The starting design is a 78-residue helical minibinder directed at bacterial NADH-quinone oxidoreductase subunit C.

Target sequence: MDGQAILLRLTSTFGPGIVETHDHHGDPTAVVERSAILEAFRFCRDDPDLRFNVLMDLTAVDYLKYPEREFGPRFEVVYHLYSLPHNHRLRLKVRVEEDDARAPSAVGLWPIANWFEREVWDMFGIRFDGHPDLRRLLMYEEFQGHPLRKDYPVTKRQPLIGPNN

Starting binder sequence: SAKEEVRRLFRRFLRRFGIWKALQAAGEDTTEARREVKRAAKELIAAVERHGIDAPEYFEGAKEFEEDVNEEERRRRQ

Modelled complex:
Amino acid sequence: MDGQAILLRLTSTFGPGIVETHDHHGDPTAVVERSAILEAFRFCRDDPDLRFNVLMDLTAVDYLKYPEREFGPRFEVVYHLYSLPHNHRLRLKVRVEEDDARAPSAVGLWPIANWFEREVWDMFGIRFDGHPDLRRLLMYEEFQGHPLRKDYPVTKRQPLIGPNN
Amino acid sequence: SAKEEVRRLFRRFLRRFGIWKALQAAGEDTTEARREVKRAAKELIAAVERHGIDAPEYFEGAKEFEEDVNEEERRRRQ
Repeated sequence: MDGQAILLRLTSTFGPGIVETHDHHGDPTAVVERSAILEAFRFCRDDPDLRFNVLMDLTAVDYLKYPEREFGPRFEVVYHLYSLPHNHRLRLKVRVEEDDARAPSAVGLWPIANWFEREVWDMFGIRFDGHPDLRRLLMYEEFQGHPLRKDYPVTKRQPLIGPNN
Repeated sequence: SAKEEVRRLFRRFLRRFGIWKALQAAGEDTTEARREVKRAAKELIAAVERHGIDAPEYFEGAKEFEEDVNEEERRRRQ
């Protein structure tokens, strides 16, 4: 299925739940309302013509200091989906505000999301509702702040609480 | 920075691990995917050691990988 057909299938199914779409450089992309994203995940995974059975990547973008997005939602959670049977790809995005930085967990659909969501929580401070054990991954638990946020200080000192070698 | 490099390698490892698990669930050939996971794990561990980053969770991920490979090998011998 080509990228435009995938995007049409999504807009036809979810209507206003799809905020916008584009297919720049062969990377079909849909921005999905947070309230619709979990149903969109199930549809993408289970629809016979879509069959997105691989979560290739789950990351976030911090739009602080980005001129075109400075006054919109601060964060964007980005999901890279792939279908083994159909050999097609899709990028889904959910925009989240700094003061309510959360999205539904994808662990129930793609178990690898467990690790990706922990990494995103650790680095950006975005929560994933329904994650079975959302805790830091790269930083020790007492680490203060989220180091990939654009306002994280480069020289911030941390407590010496991590495990000994 | 050192943490940026380790993060990049960890995400590469996760991507390879996810592909392997999807192929395994589909009953497809996993030979190349297992090789890619091993390579990504070695690169990640080497970077963690080189920079002295205290990240015990990387070892838990590697342990999970090793357990999954051993389980698949046992099934193939039955």

The binder's first helix supplies most of the interface. Its F10, L14 and F17 cover a hydrophobic patch formed by target I112, W115, F116 and L137, while its R7 and R11 meet an acidic site made of target D57 and E119. The third helix lies alongside, pairing binder E57 with target R118 and R135. All structures and outcomes described here come from computation, and none from experiment. Each variant is made from and compared with the working design, the best one so far.

## Variant 1: R7Y and E57M

Binder R7 forms a salt bridge with target E119 and lies against M123 and L148, while binder E57 bridges to target R118 and R135. With tyrosine and methionine in their places, the predicted effect is negative. The variant cannot be placed reliably on the target. Losing charge pairs on both helices is a likely cause, though the two losses cannot be weighed separately.

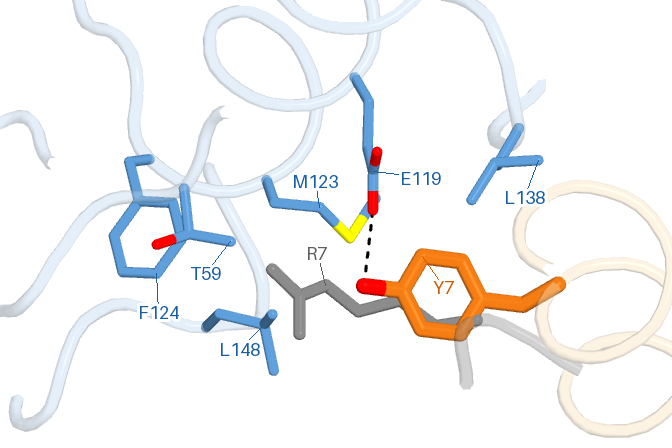
R7Y near target E119, M123 and L148, with the old side chain in gray, the new one in orange and target residues in blue. Dashes in these pictures mark polar contacts in a single prediction; the description keeps to bonds found in a majority of the models.

## Variant 2: L14R and R50E

Binder L14 sits among target I112, W115 and F116, whereas binder R50, on the second helix, makes no lasting contact. The pair is disfavored by the calculation, which finds no dependable binding arrangement. L14R is the likelier culprit, since burying a charge among nonpolar side chains is costly.

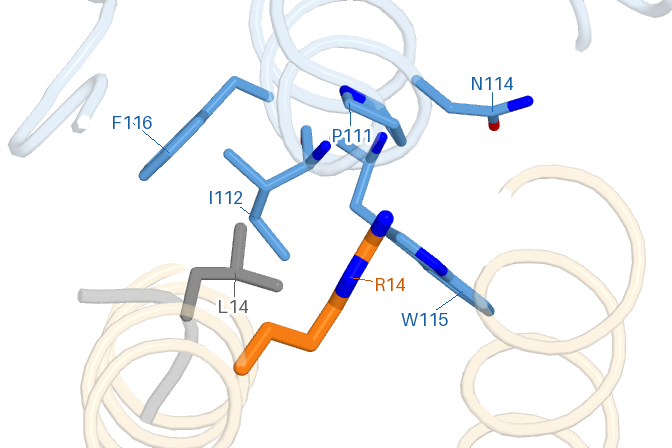
L14R, overlaid on the earlier design's pose, with target I112, W115 and F116.

## Variant 3: N70D

N70, on the binder's third helix, has no regular partner on the target. Changing it to aspartate leaves the modelled interface essentially unchanged. D70 finds no partner either, which probably explains why the added charge is tolerated. The mutation is not kept.

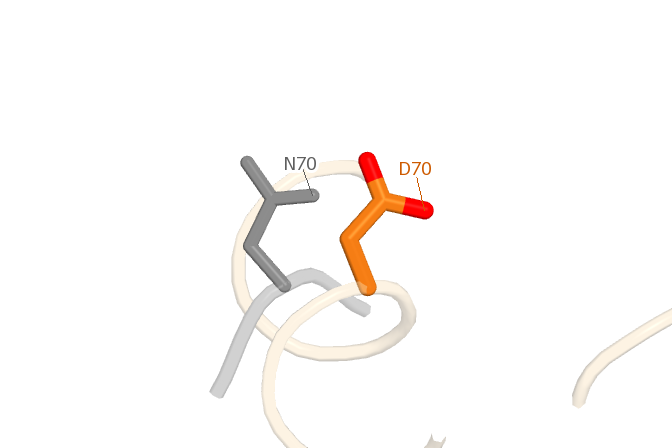
N70D, with no target residue near enough to be drawn.

## Variant 4: L23I and E64W

L23, on the binder's first helix, rests against target L84, and E64, on its third, does not steadily engage the target. The modelled interface deteriorates with these mutations, and the binder's position becomes uncertain. Isoleucine branches close to the backbone and may fit less well than leucine, but the bulky tryptophan could also contribute.

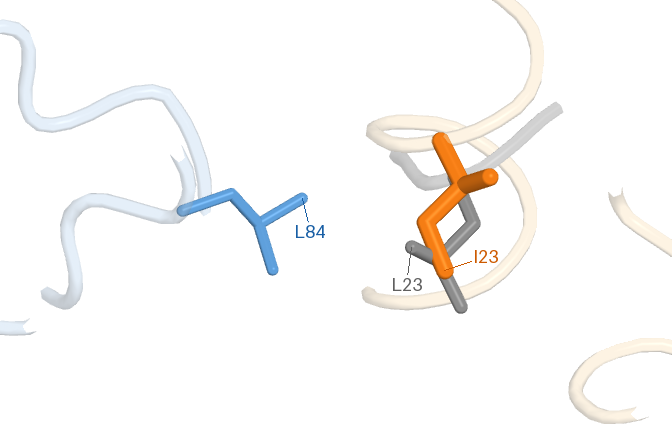
L23I beside target L84.

## Variant 5: K3W and R7K

Binder K3 touches target M139, one helical turn from binder R7 and its salt bridge to target E119. The predicted effect of replacing both is negative, with no trustworthy view of the new contacts. Lysine preserves the charge at position 7, so arginine's reach and shape may matter, or tryptophan may be too large at position 3.

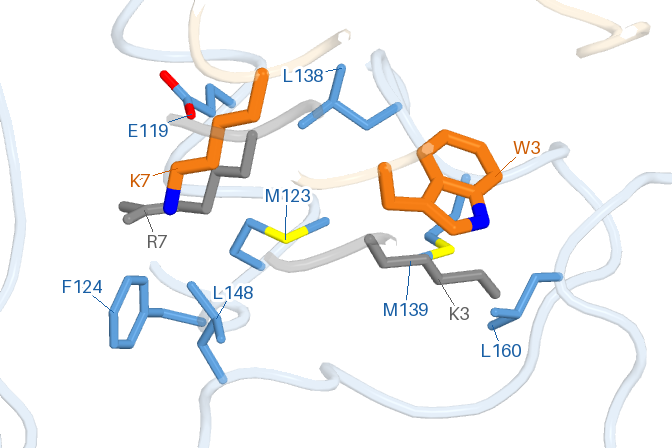
R7K and K3W with target residues including E119, M123 and M139.

## Variant 6: R11K and G61M

Binder R11 forms salt bridges with target D57 and E119 and a hydrogen bond to the backbone of target L58. Binder G61, on the third helix, only grazes target W115. This variant is strongly favored by the calculation and replaces the start as the working design.

K11 keeps those polar interactions and also lies against target F116 and E119, while M61 reaches target W115. Methionine plausibly fills space that glycine leaves empty, and it is a better helix former. Because the mutations arrive together, neither earns the credit alone.

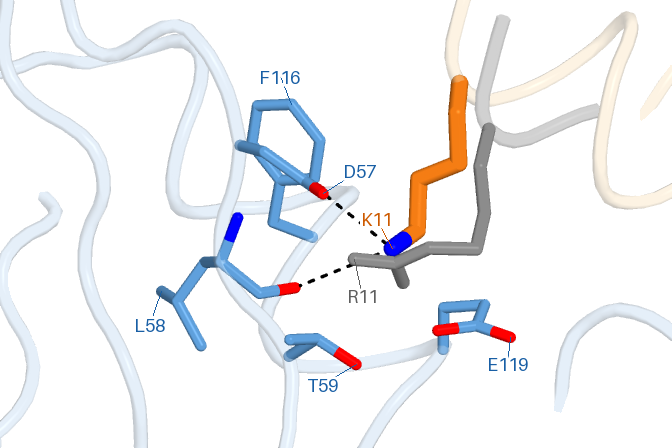
R11K with target D57, L58, F116 and E119.

## Variant 7: F10P

In the working design, binder F10 contacts target W115, E119 and L137. Proline here has a strongly negative predicted effect, and no convincing complex emerges. The damage is probably twofold: proline removes an aromatic ring from the hydrophobic patch and, lacking a backbone amide hydrogen, disrupts the main binding helix.

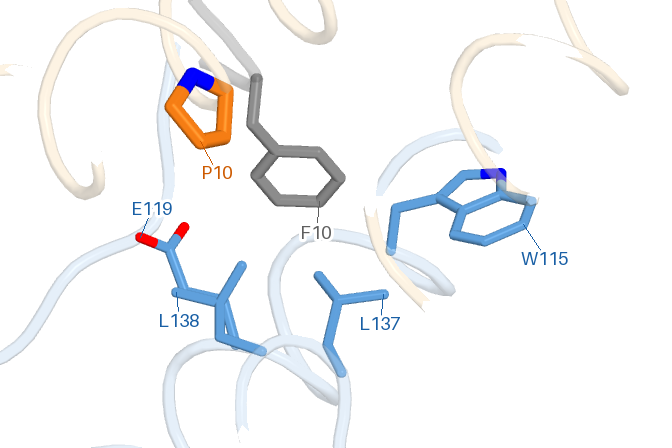
F10P with target W115, E119, L137 and L138.

## Variant 8: G18F and Y58V

Binder G18 makes only slight contact with target V54, and binder Y58 leans on target L137 and L138. Together the mutations are neutral in the calculation, so the working design stays as it is.

F18 reaches target P111, I112 and W115, and binder R15 gains a hydrogen bond to the backbone of target M56. However, V58 retains only target L137, and binder K3, F10 and F17 lose contact with target L138, E119 and I112, respectively. The gains and losses may simply cancel.

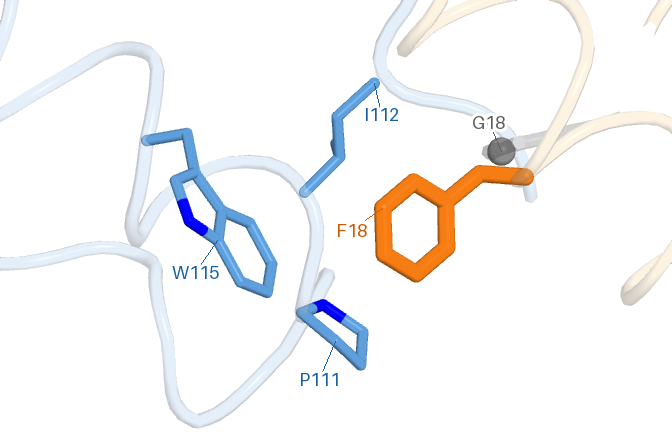
G18F with target P111, I112 and W115.

## Variant 9: A22V and M61Y

Binder A22 lightly brushes target N53, V54 and L84, while binder M61 lies against target W115. The modelled interface deteriorates sharply, leaving the new contacts undetermined. Valine may crowd a spot suited to alanine, or a rigid tyrosine ring may fail to fit where flexible methionine does.

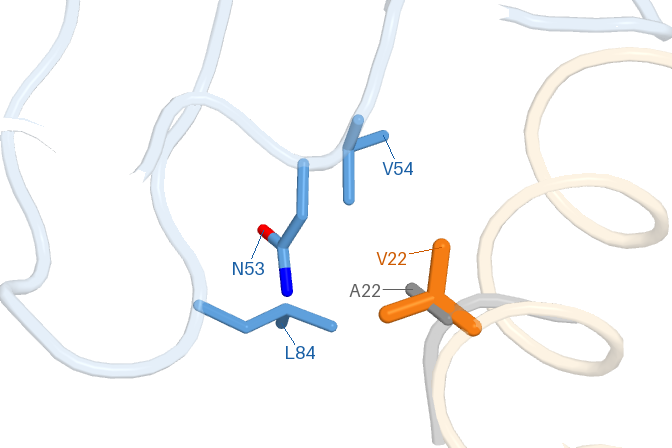
A22V near target N53, V54 and L84.

## Variant 10: I19R

I19, on the binder's first helix, makes a hydrophobic contact with target M56. Arginine is heavily disfavored by the calculation, and the binder takes up no well-defined position. This single mutation shows that position 19 is sensitive, presumably because a charged group is a poor partner for the target's methionine.

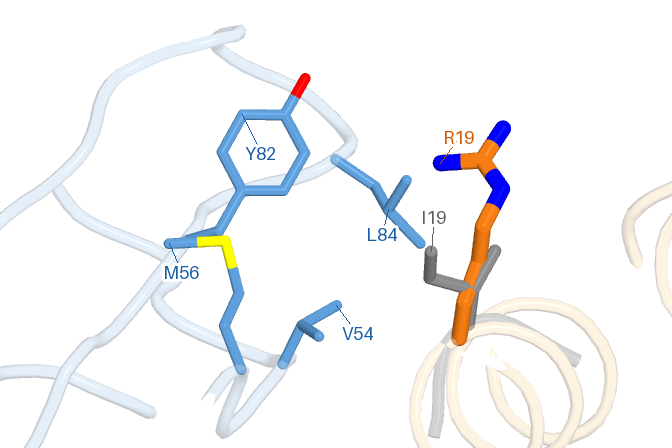
I19R with target V54, M56, Y82 and L84.

## Variant 11: R15E and M61G

Binder R15 runs alongside target M56, and binder M61 covers part of target W115. Reversing the first residue's charge and returning the second to glycine has a large negative predicted effect. No reliable structure shows why, but glutamate may be repelled by nearby target D57, and glycine offers no side chain to the tryptophan.

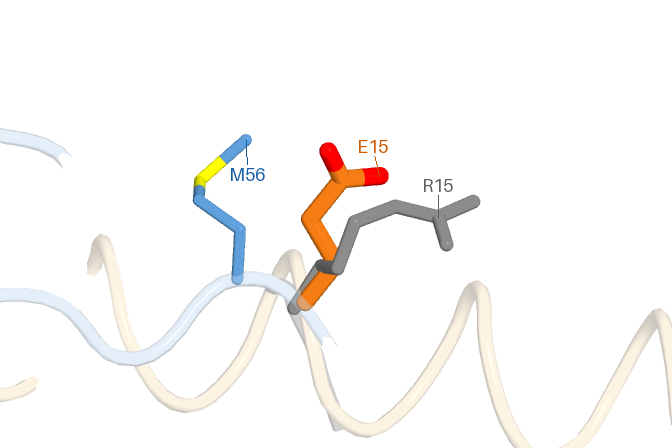
R15E beside target M56.

## Variant 12: L23F and E60M

Binder L23 touches target L84, whereas binder E60 has no persistent contact. The calculation disfavors this variant. F23 still meets target L84 and M60 remains unengaged, so the contacts do not explain the decline.

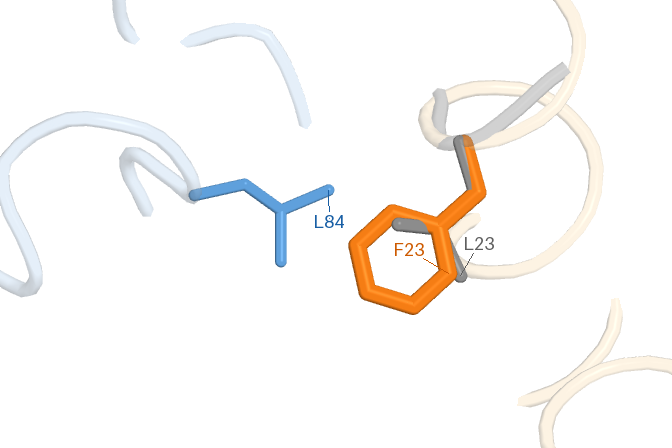
L23F beside target L84.

## Variant 13: G18F and F65W

Binder G18, at the fringe of target V54, again becomes phenylalanine, this time alongside a larger ring at binder F65, which contacts target W115. The modelled interface improves, and both mutations enter the working design.

F18 lies across target P111, I112 and W115, and W65 keeps the contact with W115. Binder R15 gains a hydrogen bond to the backbone of target M56 and a salt bridge with target D57, although binder K3 loses contact with target L138 and M139, and binder R7 with target M123. Fuller coverage of the hydrophobic patch is a plausible reason for the gain. The contrast with variant 8 suggests that the accompanying mutation matters, so G18F cannot be credited alone.

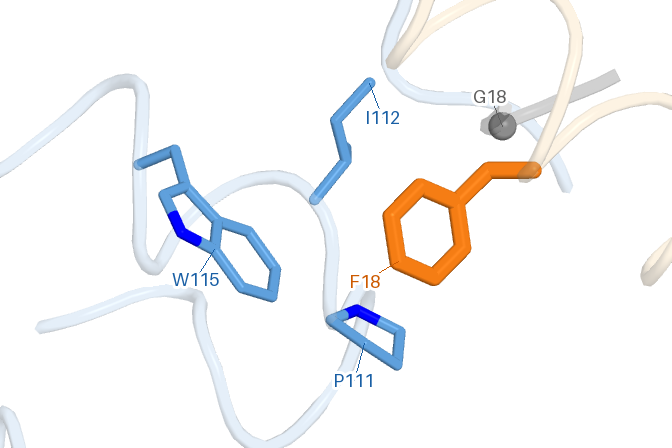
G18F alongside target P111, I112 and W115.

## Variant 14: L14M and L23W

Binder L14 now contacts target I112 and W115, and binder L23 still meets target L84. The predicted effect of changing both leucines is strongly negative. Yet M14 keeps its partners and adds target F116, while W23 stays against target L84, so the contacts alone give no explanation. Leucine's shape may suit one or both sites better.

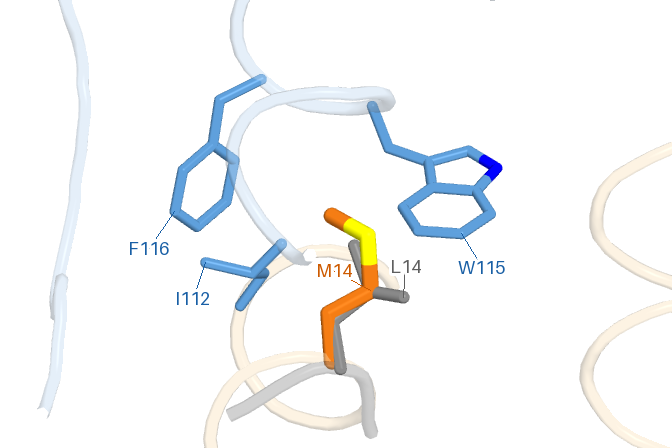
L14M with target I112, W115 and F116.

## Variant 15: Y58V

Binder Y58, on the third helix, rests against target loop residue L137. Valine, introduced by itself, is favored by the calculation and is carried forward.

V58 only skims target L137 and L138. Elsewhere, binder K3 gains a hydrogen bond to the backbone of target L138 and binder L14 regains target F116, while binder K11 loses its packing against target E119. The smaller side chain may let the first helix settle more comfortably. The same mutation is part of a neutral pair in variant 8, so its benefit may depend on the surrounding sequence.

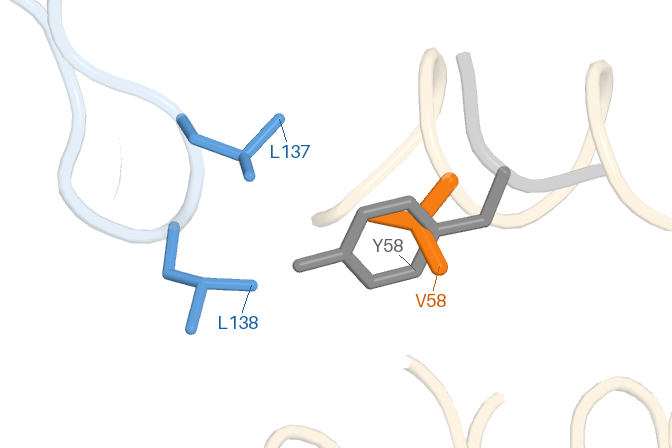
Y58V with target L137 and L138.

## Variant 16: R7Y and F18W

Binder R7 forms its salt bridge with target E119 and touches L138, while binder F18 covers target P111, I112 and W115. With both replaced, the modelled interface deteriorates severely, and the binding geometry is unresolved. Tyrosine cannot form the salt bridge, a likely cost here as in variant 1, and tryptophan may overfill the space at position 18.

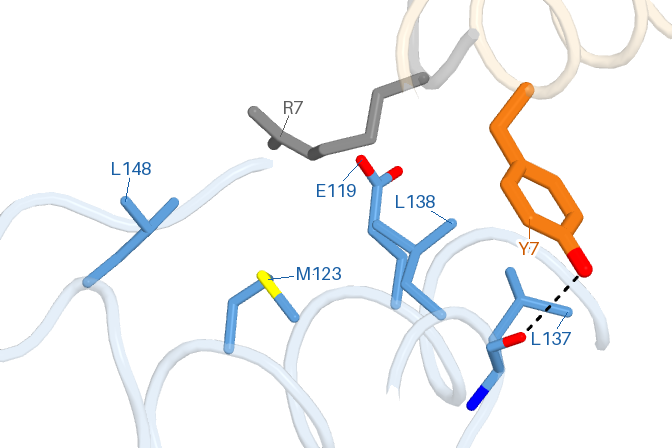
R7Y with target E119, M123 and L138.

## What the target wants from a binder

The best design is variant 15, which carries R11K, G18F, Y58V, M61 in place of G61, and F65W. The calculation favors it strongly over the start and models its interface with confidence.

Final binder sequence: SAKEEVRRLFKRFLRRFFIWKALQAAGEDTTEARREVKRAAKELIAAVERHGIDAPEVFEMAKEWEEDVNEEERRRRQ

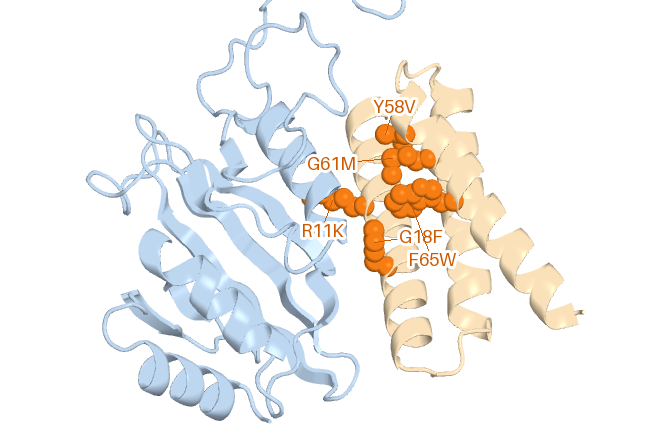
The final complex, with the target in pale blue, the binder in pale orange and side chains that differ from the start as orange spheres.

The predictions favor broad hydrophobic coverage of target W115 and its neighbors, supplied by F10, L14 and F18 on the binder's first helix and M61 and W65 on its third. Binder I19 and L23 extend this surface to target M56 and L84. In this setting, a compact valine is preferred to tyrosine at binder position 58.

Around that core, the favored design matches the target's charges. Binder R7 pairs with target E119, binder K11 with target D57 and E119, and binder E57 with target R118 and R135. Binder K3 and R15 add hydrogen bonds to the target's backbone.

The clearest things to avoid, according to the predictions, are proline at binder position 10 and arginine at 19. Paired mutations also argue, less directly, against replacing binder R7, L14, L23 or M61, or giving up the charge of R15 or E57. Larger side chains appear useful around target W115 only where their shape fits, and extra contacts alone do not guarantee better predicted binding.